Designing a nanobody against YwzG

The target is YwzG, a putative DNA-binding protein from bacteria.

Target sequence: MPDTMEINKDLVAASSTPIVLAILTEADSYGYAILLRVRELSGGRMEWTDGMLYPVLHRLERLGYVTARWESAENGRRRKYYRISAEGRAQLADEQRQWQAVNATLRGIWSSLSISIPASYAASAAPLPQGA

Starting nanobody: QLQLVETGGGLVKPGGSLRLSCVVSGFPISEYTMAWVRQAPGKELEWVSSILDAIGEIYYEDSVKGRFTISTDNAKNTLYLQMSSLKPEDTAVYYCARDLGGLGGGEFAHWGQGTQVTVSS

A model of the two together, with the target as the first chain:
Amino acid sequence: MPDTMEINKDLVAASSTPIVLAILTEADSYGYAILLRVRELSGGRMEWTDGMLYPVLHRLERLGYVTARWESAENGRRRKYYRISAEGRAQLADEQRQWQAVNATLRGIWSSLSISIPASYAASAAPLPQGA
Amino acid sequence: QLQLVETGGGLVKPGGSLRLSCVVSGFPISEYTMAWVRQAPGKELEWVSSILDAIGEIYYEDSVKGRFTISTDNAKNTLYLQMSSLKPEDTAVYYCARDLGGLGGGEFAHWGQGTQVTVSS
């Protein structure tokens, strides 16, 4: 069964930079397409809004990690496309190292504490009850 | 279910004022870029204004800047366009929509039915 737990907003905010930069390494993209890609990659656990996404894009542009351009679309419409810069790729690599270090630390702590998900928190069917 | 309903259009003399309203159900307008778009007779759609209320960003097409004001009432989930100093060139059907491209050059979705504005002597 799909996991329906939504990710906490503080954790979403903390991870937004590496997520957006990683998406832009796949291809240049625009706001709405980035939102769709976040939802897809997270299996629906993260549904970003314009209000969440655009401040991230503006900050990344100000920092030089992405650049923007207007492109014409069919029927005279225009889209503001973002592209990751060389500096953005370097920043993404640093973000990846840092998140890997955080994940390794947490996984080590959780293993030593034998933390398990209580049955009352499980969103999917569990084969056996989880012990305390 | 998504629904956008525009009201407030009508006949007004040059120099006059109107306020358009768009009641939205199905999503919180403060968290998404909302736009007014218009279509004059025989013309293509023209972006008028966009707002992303959650971060206080507002944009206008050059010909309406200083005359039109976009705003929201988040408690009523309603988008407004206050139009003043109206000119015959503003005659059009006005639509509210979600602005998928941001900043008014992009793709629009979830159109309302439109409301007619006619500026004429």

Numbering runs sequentially along each chain and follows no antibody scheme. The site on the target has a helical part, including Tyr32, Asp50, Gly51, Tyr54, Pro55 and His58, with Thr49 in an adjoining loop. It also has a strand part, including Trp70 and the basic run of Arg77, Arg78, Arg79 and Lys80. The starting binder meets the helical part with CDR1 and CDR2, while CDR3 reaches both parts.

Nothing here is measured at the bench: every structure and every outcome is a computed prediction. We compare each variant with the parent, meaning the best design so far.

Problem. I'd welcome your opinion: does I55Y, in CDR2, push the predicted affinity up or down?

Solution. Down. The binder's Ile55 rests against target Pro55, a compact hydrophobic pairing. With tyrosine there, the binder cannot be placed with confidence, perhaps because the ring is too bulky. We keep isoleucine.

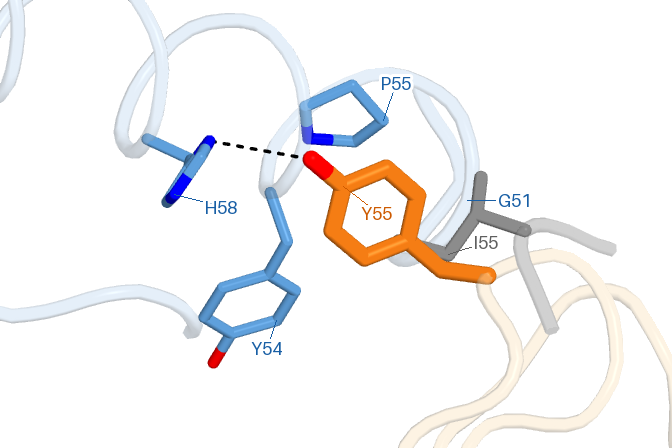
I55Y, with the old side chain in gray, the new one in orange, and target Gly51, Tyr54, Pro55 and His58 in blue. The close-ups each come from a single predicted structure, whose polar contacts are dashed; the description keeps to bonds found in a majority of the models.

Problem. Tell me whether E57H, in CDR2, affects binding.

Solution. It seems to: predicted binding weakens. The binder's Glu57 hydrogen-bonds to target His58, which the new histidine only grazes. Binder Gly105 and Gly106 also lose their backbone hydrogen bonds with target Arg78, and a new contact between binder Trp47 and target Arg77 apparently cannot compensate. The parent stays.

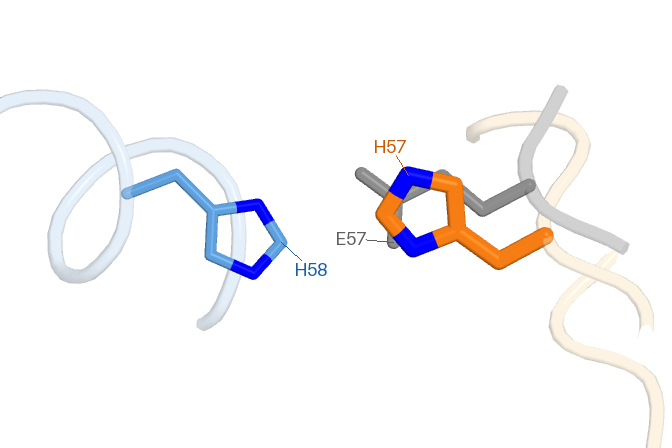
E57H beside target His58.

Problem. May I ask whether the I55D variant binds less or more avidly than the parent?

Solution. Less avidly, by prediction. Aspartate trades the packing against target Pro55 for a hydrogen bond to target His58, which binder Glu57 now also leans on. The hydrophobic contact seems worth more than the polar one, and Ile55 remains.

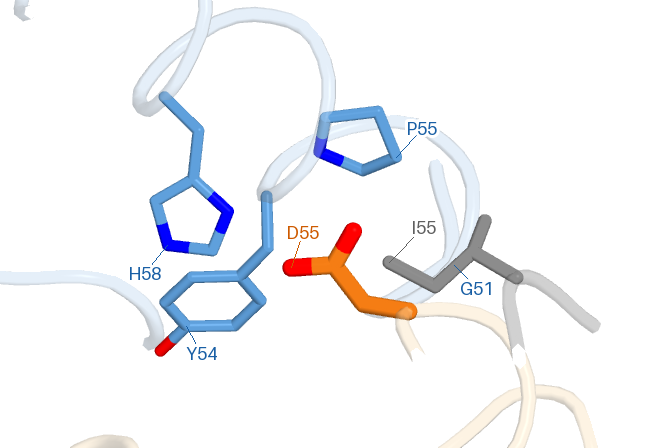
I55D with target Gly51, Tyr54, Pro55 and His58.

Problem. What does G105K, in CDR3, do to the strength of the complex?

Solution. Nothing notable in the model. The lysine finds no lasting partner, the binder shifts, and its positions 105 and 106 lose their backbone hydrogen bonds with target Arg78. Meanwhile target Arg77 gains packing from binder Trp47 and a salt bridge from binder Asp99. Losses and gains may cancel, and we keep the parent.

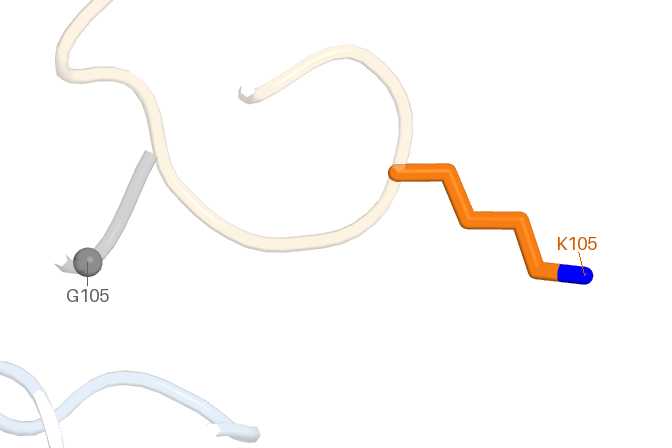
G105K, with the old binder laid onto the new pose and no target residue near enough to draw.

Problem. Can I55W be regarded as beneficial for engaging the target?

Solution. No, it is predicted to be detrimental. Isoleucine's fit against target Pro55 gives way to a complex with no reliable arrangement. Tryptophan is hydrophobic too, so size and shape probably matter as well. Isoleucine stays.

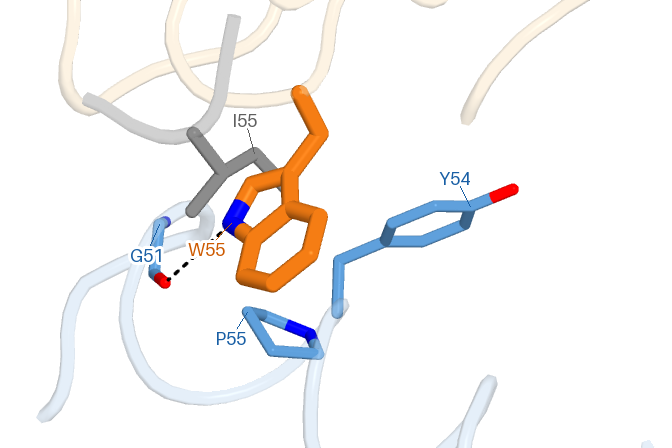
I55W near target Gly51, Tyr54 and Pro55.

Problem. In your opinion, does G106E, in CDR3, move the affinity up or down?

Solution. Neither way, the prediction suggests. The parent's glycine bonds backbone to backbone with target Arg78. Glutamate also hydrogen-bonds to that backbone and lies against target Arg77, but binder Gly105 loses its own bond to Arg78. An acid near arginines is evidently no automatic gain, and the mutation is left behind.

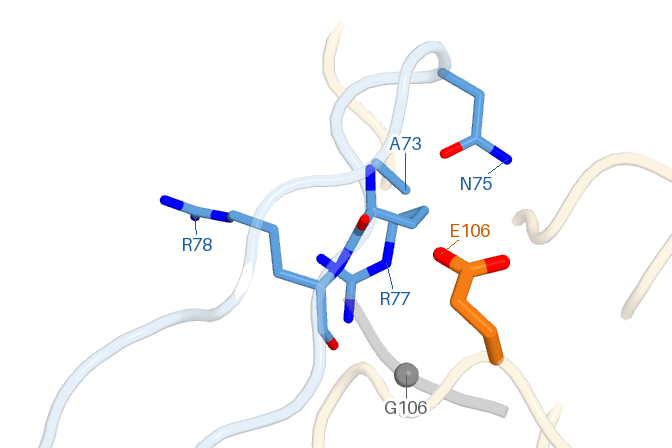
G106E with target Ala73, Asn75, Arg77 and Arg78.

Problem. Tell me whether D99K, in CDR3, changes how well the binder holds the target.

Solution. It seems to: predicted binding weakens greatly. Binder Asp99 only brushes target Asp50, yet the lysine variant cannot be docked reliably. That slight contact does not explain the loss. A positive charge may be unwelcome near target Arg77, or aspartate may help shape the loop. We retain Asp99.

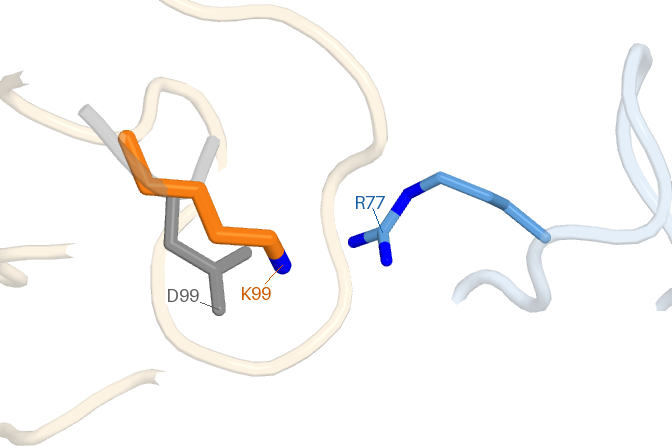
D99K beside target Arg77.

Problem. Would you say that the CDR3 variant E107H binds less or more avidly than the parent?

Solution. Less avidly, as computed. Binder Glu107 forms a salt bridge with target Arg79, whereas the histidine variant has no dependable binding geometry. A mostly neutral histidine is presumably a poor substitute in that charge pair, so Glu107 stays.

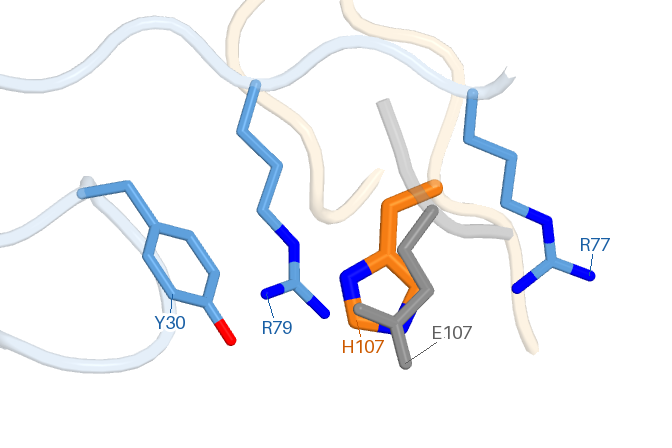
E107H, with the variant laid onto the earlier design's pose, near target Tyr30, Arg77 and Arg79.

Problem. What does F108Y, in CDR3, do to the modelled strength of the complex?

Solution. Nothing of note. Phenylalanine hardly reaches target Arg77, while tyrosine settles against it. Elsewhere, binder Glu57 loses its hydrogen bond to target His58, possibly offsetting the gain. The parent is unchanged.

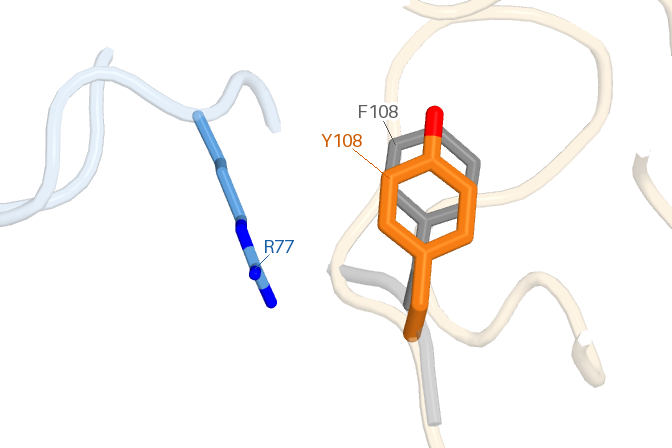
F108Y beside target Arg77.

Problem. Can we call E31T, in CDR1, beneficial?

Solution. No, it is predicted to be severely detrimental. Binder Glu31 lies against target Thr49 and hydrogen-bonds to it, while its backbone bonds to those of target Asp50 and Gly51. With threonine, no trustworthy placement emerges. The short, branched side chain may both miss Thr49 and disturb the backbone pairing. We keep glutamate.

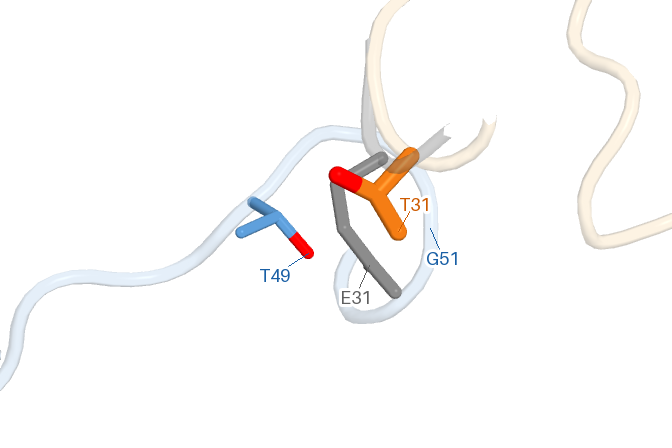
E31T with target Thr49 and Gly51.

Problem. I'd welcome your view on whether L52T, in CDR2, raises or lowers affinity.

Solution. Neither, it seems from the model. Leucine covers target Asp50, Gly51 and Tyr54, and the smaller threonine keeps only Tyr54. Binder Trp47, Ala54 and Ile55 pick up packing against target Arg77, Gly51 and Tyr54, respectively. In turn, binder Glu57 and Gly105 lose hydrogen bonds, and binder Arg98 leaves target Tyr32. Contacts are redistributed without evident profit, and Leu52 stays.

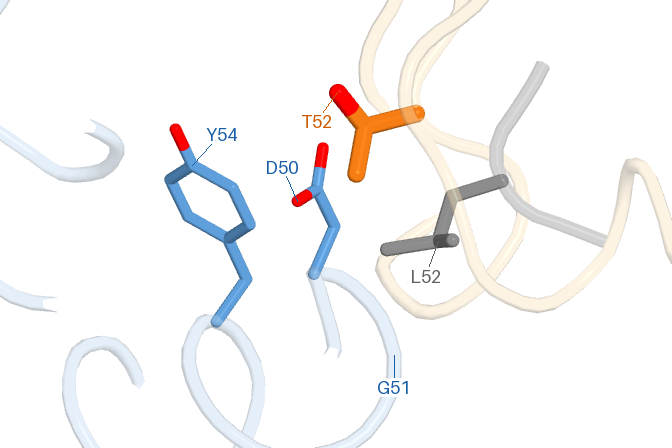
L52T with target Asp50, Gly51 and Tyr54.

Problem. Tell me whether E31L has any effect on binding.

Solution. It appears to: computed binding weakens. In place of glutamate's network with target Thr49, Asp50 and Gly51, we get an uncertain complex. Leucine costs less than threonine does, but its side chain cannot hydrogen-bond. Together the two variants suggest a need for both reach and polarity, and Glu31 remains.

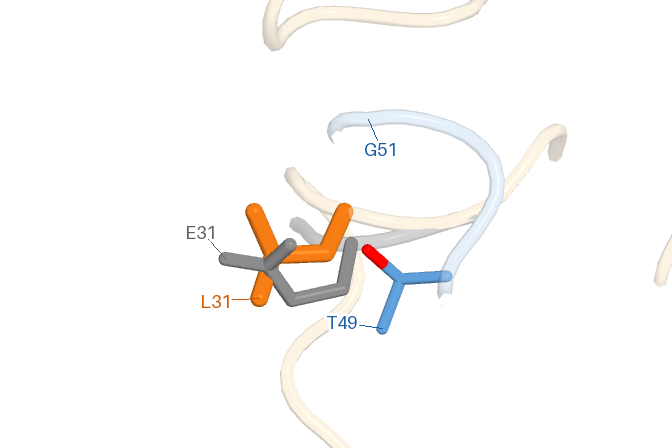
E31L near target Thr49 and Gly51.

Problem. May I ask whether the F108I variant binds less or more avidly than the parent?

Solution. About equally avidly, by prediction. Phenylalanine's marginal touch on target Arg77 goes, and isoleucine makes no consistent contact. Binder Glu107 gains a hydrogen bond to target Tyr30, while binder Arg98 comes away from target Tyr32. Position 108 looks tolerant, and we keep the parent.

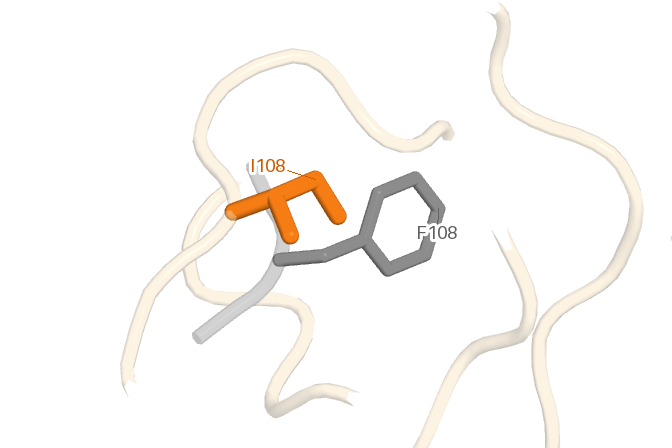
F108I, with no target residue near enough to draw.

Problem. What does L103E, in CDR3, do to the strength of the complex?

Solution. It strengthens the modelled complex. Leucine lies against target Trp70 and Lys80. Glutamate preserves both contacts and adds packing against target Tyr54, hydrogen bonds to target His58 and Tyr82, and a salt bridge with Lys80. Binder Arg98 loses contact with target Tyr32. The likely explanation is that glutamate's carbon stem still packs while its carboxylate serves polar partners that leucine cannot. This variant becomes the parent.

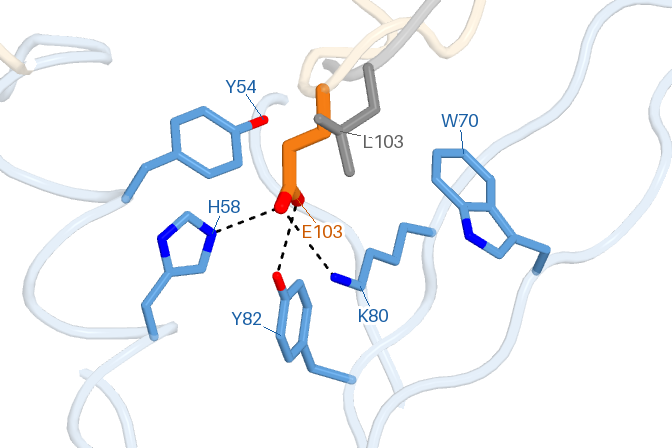
L103E among target Tyr54, His58, Trp70, Lys80 and Tyr82.

Problem. Can T33Y, in CDR1, be regarded as beneficial for engagement?

Solution. Yes, it is predicted to be beneficial. Threonine hydrogen-bonds to target Asp50 through both backbone and side chain. Tyrosine keeps the backbone bond and lays its ring against target Asp50 and Tyr54, while binder Leu52 gives up its contact with that Tyr54. A broad aromatic surface seems more useful here than the small side chain's hydrogen bond. T33Y joins L103E in the parent.

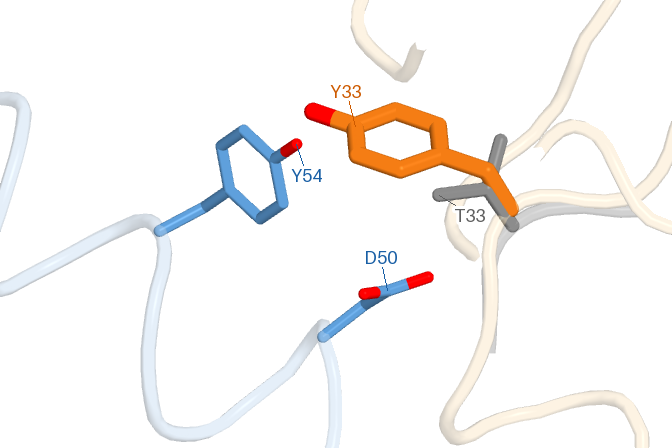
T33Y with target Asp50 and Tyr54.

Problem. What is your opinion of A54Y, in CDR2: does affinity go up or down?

Solution. Down, in the prediction. The binder's alanine scarcely meets target Gly51. Its replacement sits against that glycine, and binder Leu52 regains contact with the target's Tyr54. These added contacts do not explain the decline, though a large ring may be awkward to accommodate. We keep alanine.

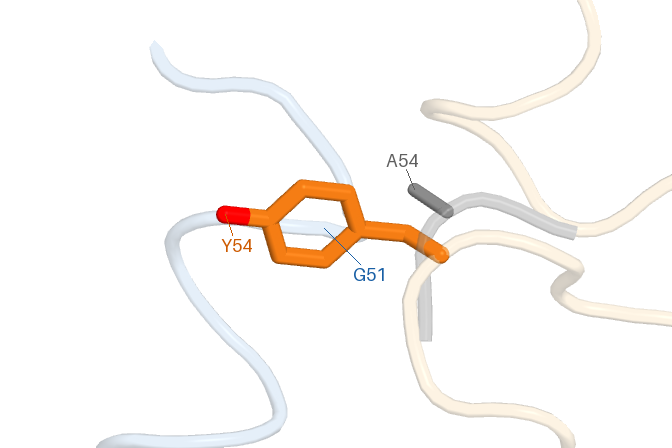
A54Y beside target Gly51.

Problem. Tell me whether G106I affects how the binder binds.

Solution. It seems to: predicted binding improves. In the current parent, Gly106 only skims target Arg77 and Arg78. Isoleucine rests against Arg78 and pairs with it backbone to backbone. Binder Gly104 gains a backbone hydrogen bond to that arginine as Gly105 loses one. Since glutamate is neutral here in the starting design, the benefit may come from a branched hydrophobic side chain suited to an extended backbone. G106I is carried forward.

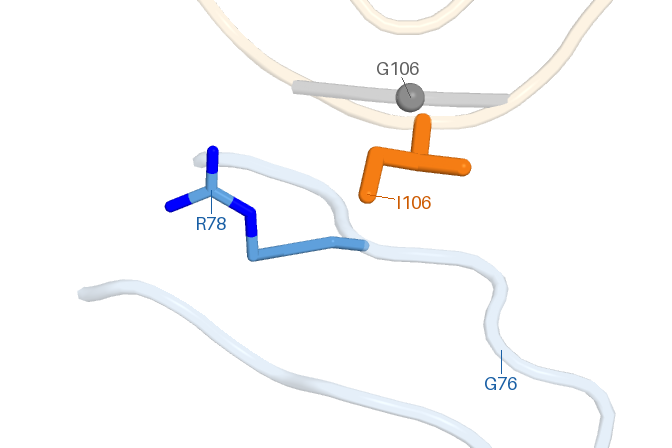
G106I with target Gly76 and Arg78.

Problem. May I ask whether the Y33T variant, which restores the original CDR1 residue, binds less or more avidly than the parent?

Solution. Far less avidly, by prediction. Threonine recovers its side-chain hydrogen bond to target Asp50 but forfeits the ring's packing against target Asp50 and Tyr54. Binder Gly104 also loses its bond to target Arg78, although binder Ile106 gains contact with target Arg77. The reversal supports the value of tyrosine in a second background, and Tyr33 stays.

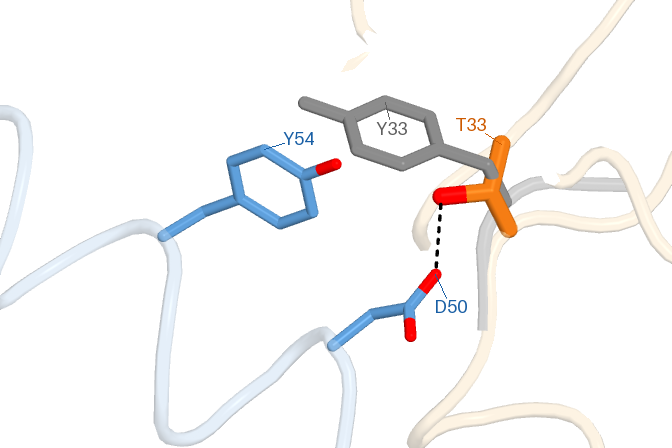
Y33T with target Asp50 and Tyr54.

The best design overall is T33Y/L103E/G106I. Its interface is modelled with confidence, and it is predicted to bind far better than the starting nanobody.

Final sequence: QLQLVETGGGLVKPGGSLRLSCVVSGFPISEYYMAWVRQAPGKELEWVSSILDAIGEIYYEDSVKGRFTISTDNAKNTLYLQMSSLKPEDTAVYYCARDLGGEGGIEFAHWGQGTQVTVSS

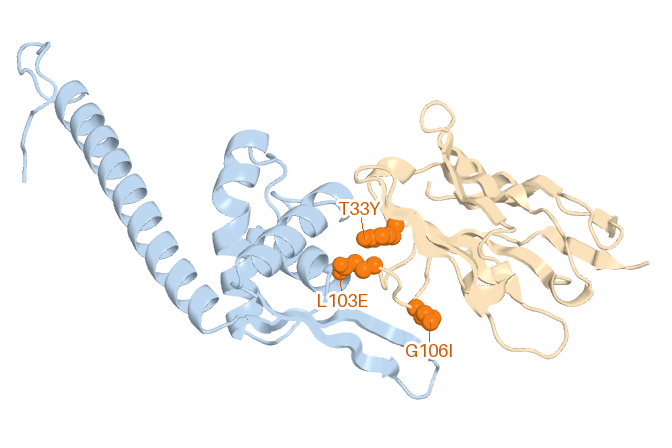
The whole final complex, with the target in pale blue, the binder in pale orange, and the side chains of T33Y/L103E/G106I as orange spheres.

What, then, does this target want from a binder? At the helical part, the predictions favor glutamate at binder position 31, engaging target Thr49 and the backbone just beyond it, and tyrosine at 33, covering target Asp50 and Tyr54. They favor a compact hydrophobic residue, isoleucine, at binder position 55 against target Pro55. Binder Arg98 also forms a salt bridge with target Asp50, though no variant tests its worth.

Toward the strands, the predictions favor acids with specific partners: binder Glu103 among target His58, Lys80 and Tyr82, and binder Glu107 opposite target Arg79. Between these, they prefer isoleucine at binder position 106, which combines packing and backbone pairing with target Arg78.

Within the binder, the predictions argue against large rings or aspartate at 55, tyrosine at 54, histidine at 57 or 107, and leucine at 31. They argue most strongly against threonine at 31, lysine at 99 and a return to threonine at 33. The mutations tried at 52, 105 and 108 make little computed difference, which reminds us to weigh each new contact against what the rest of the interface gives up.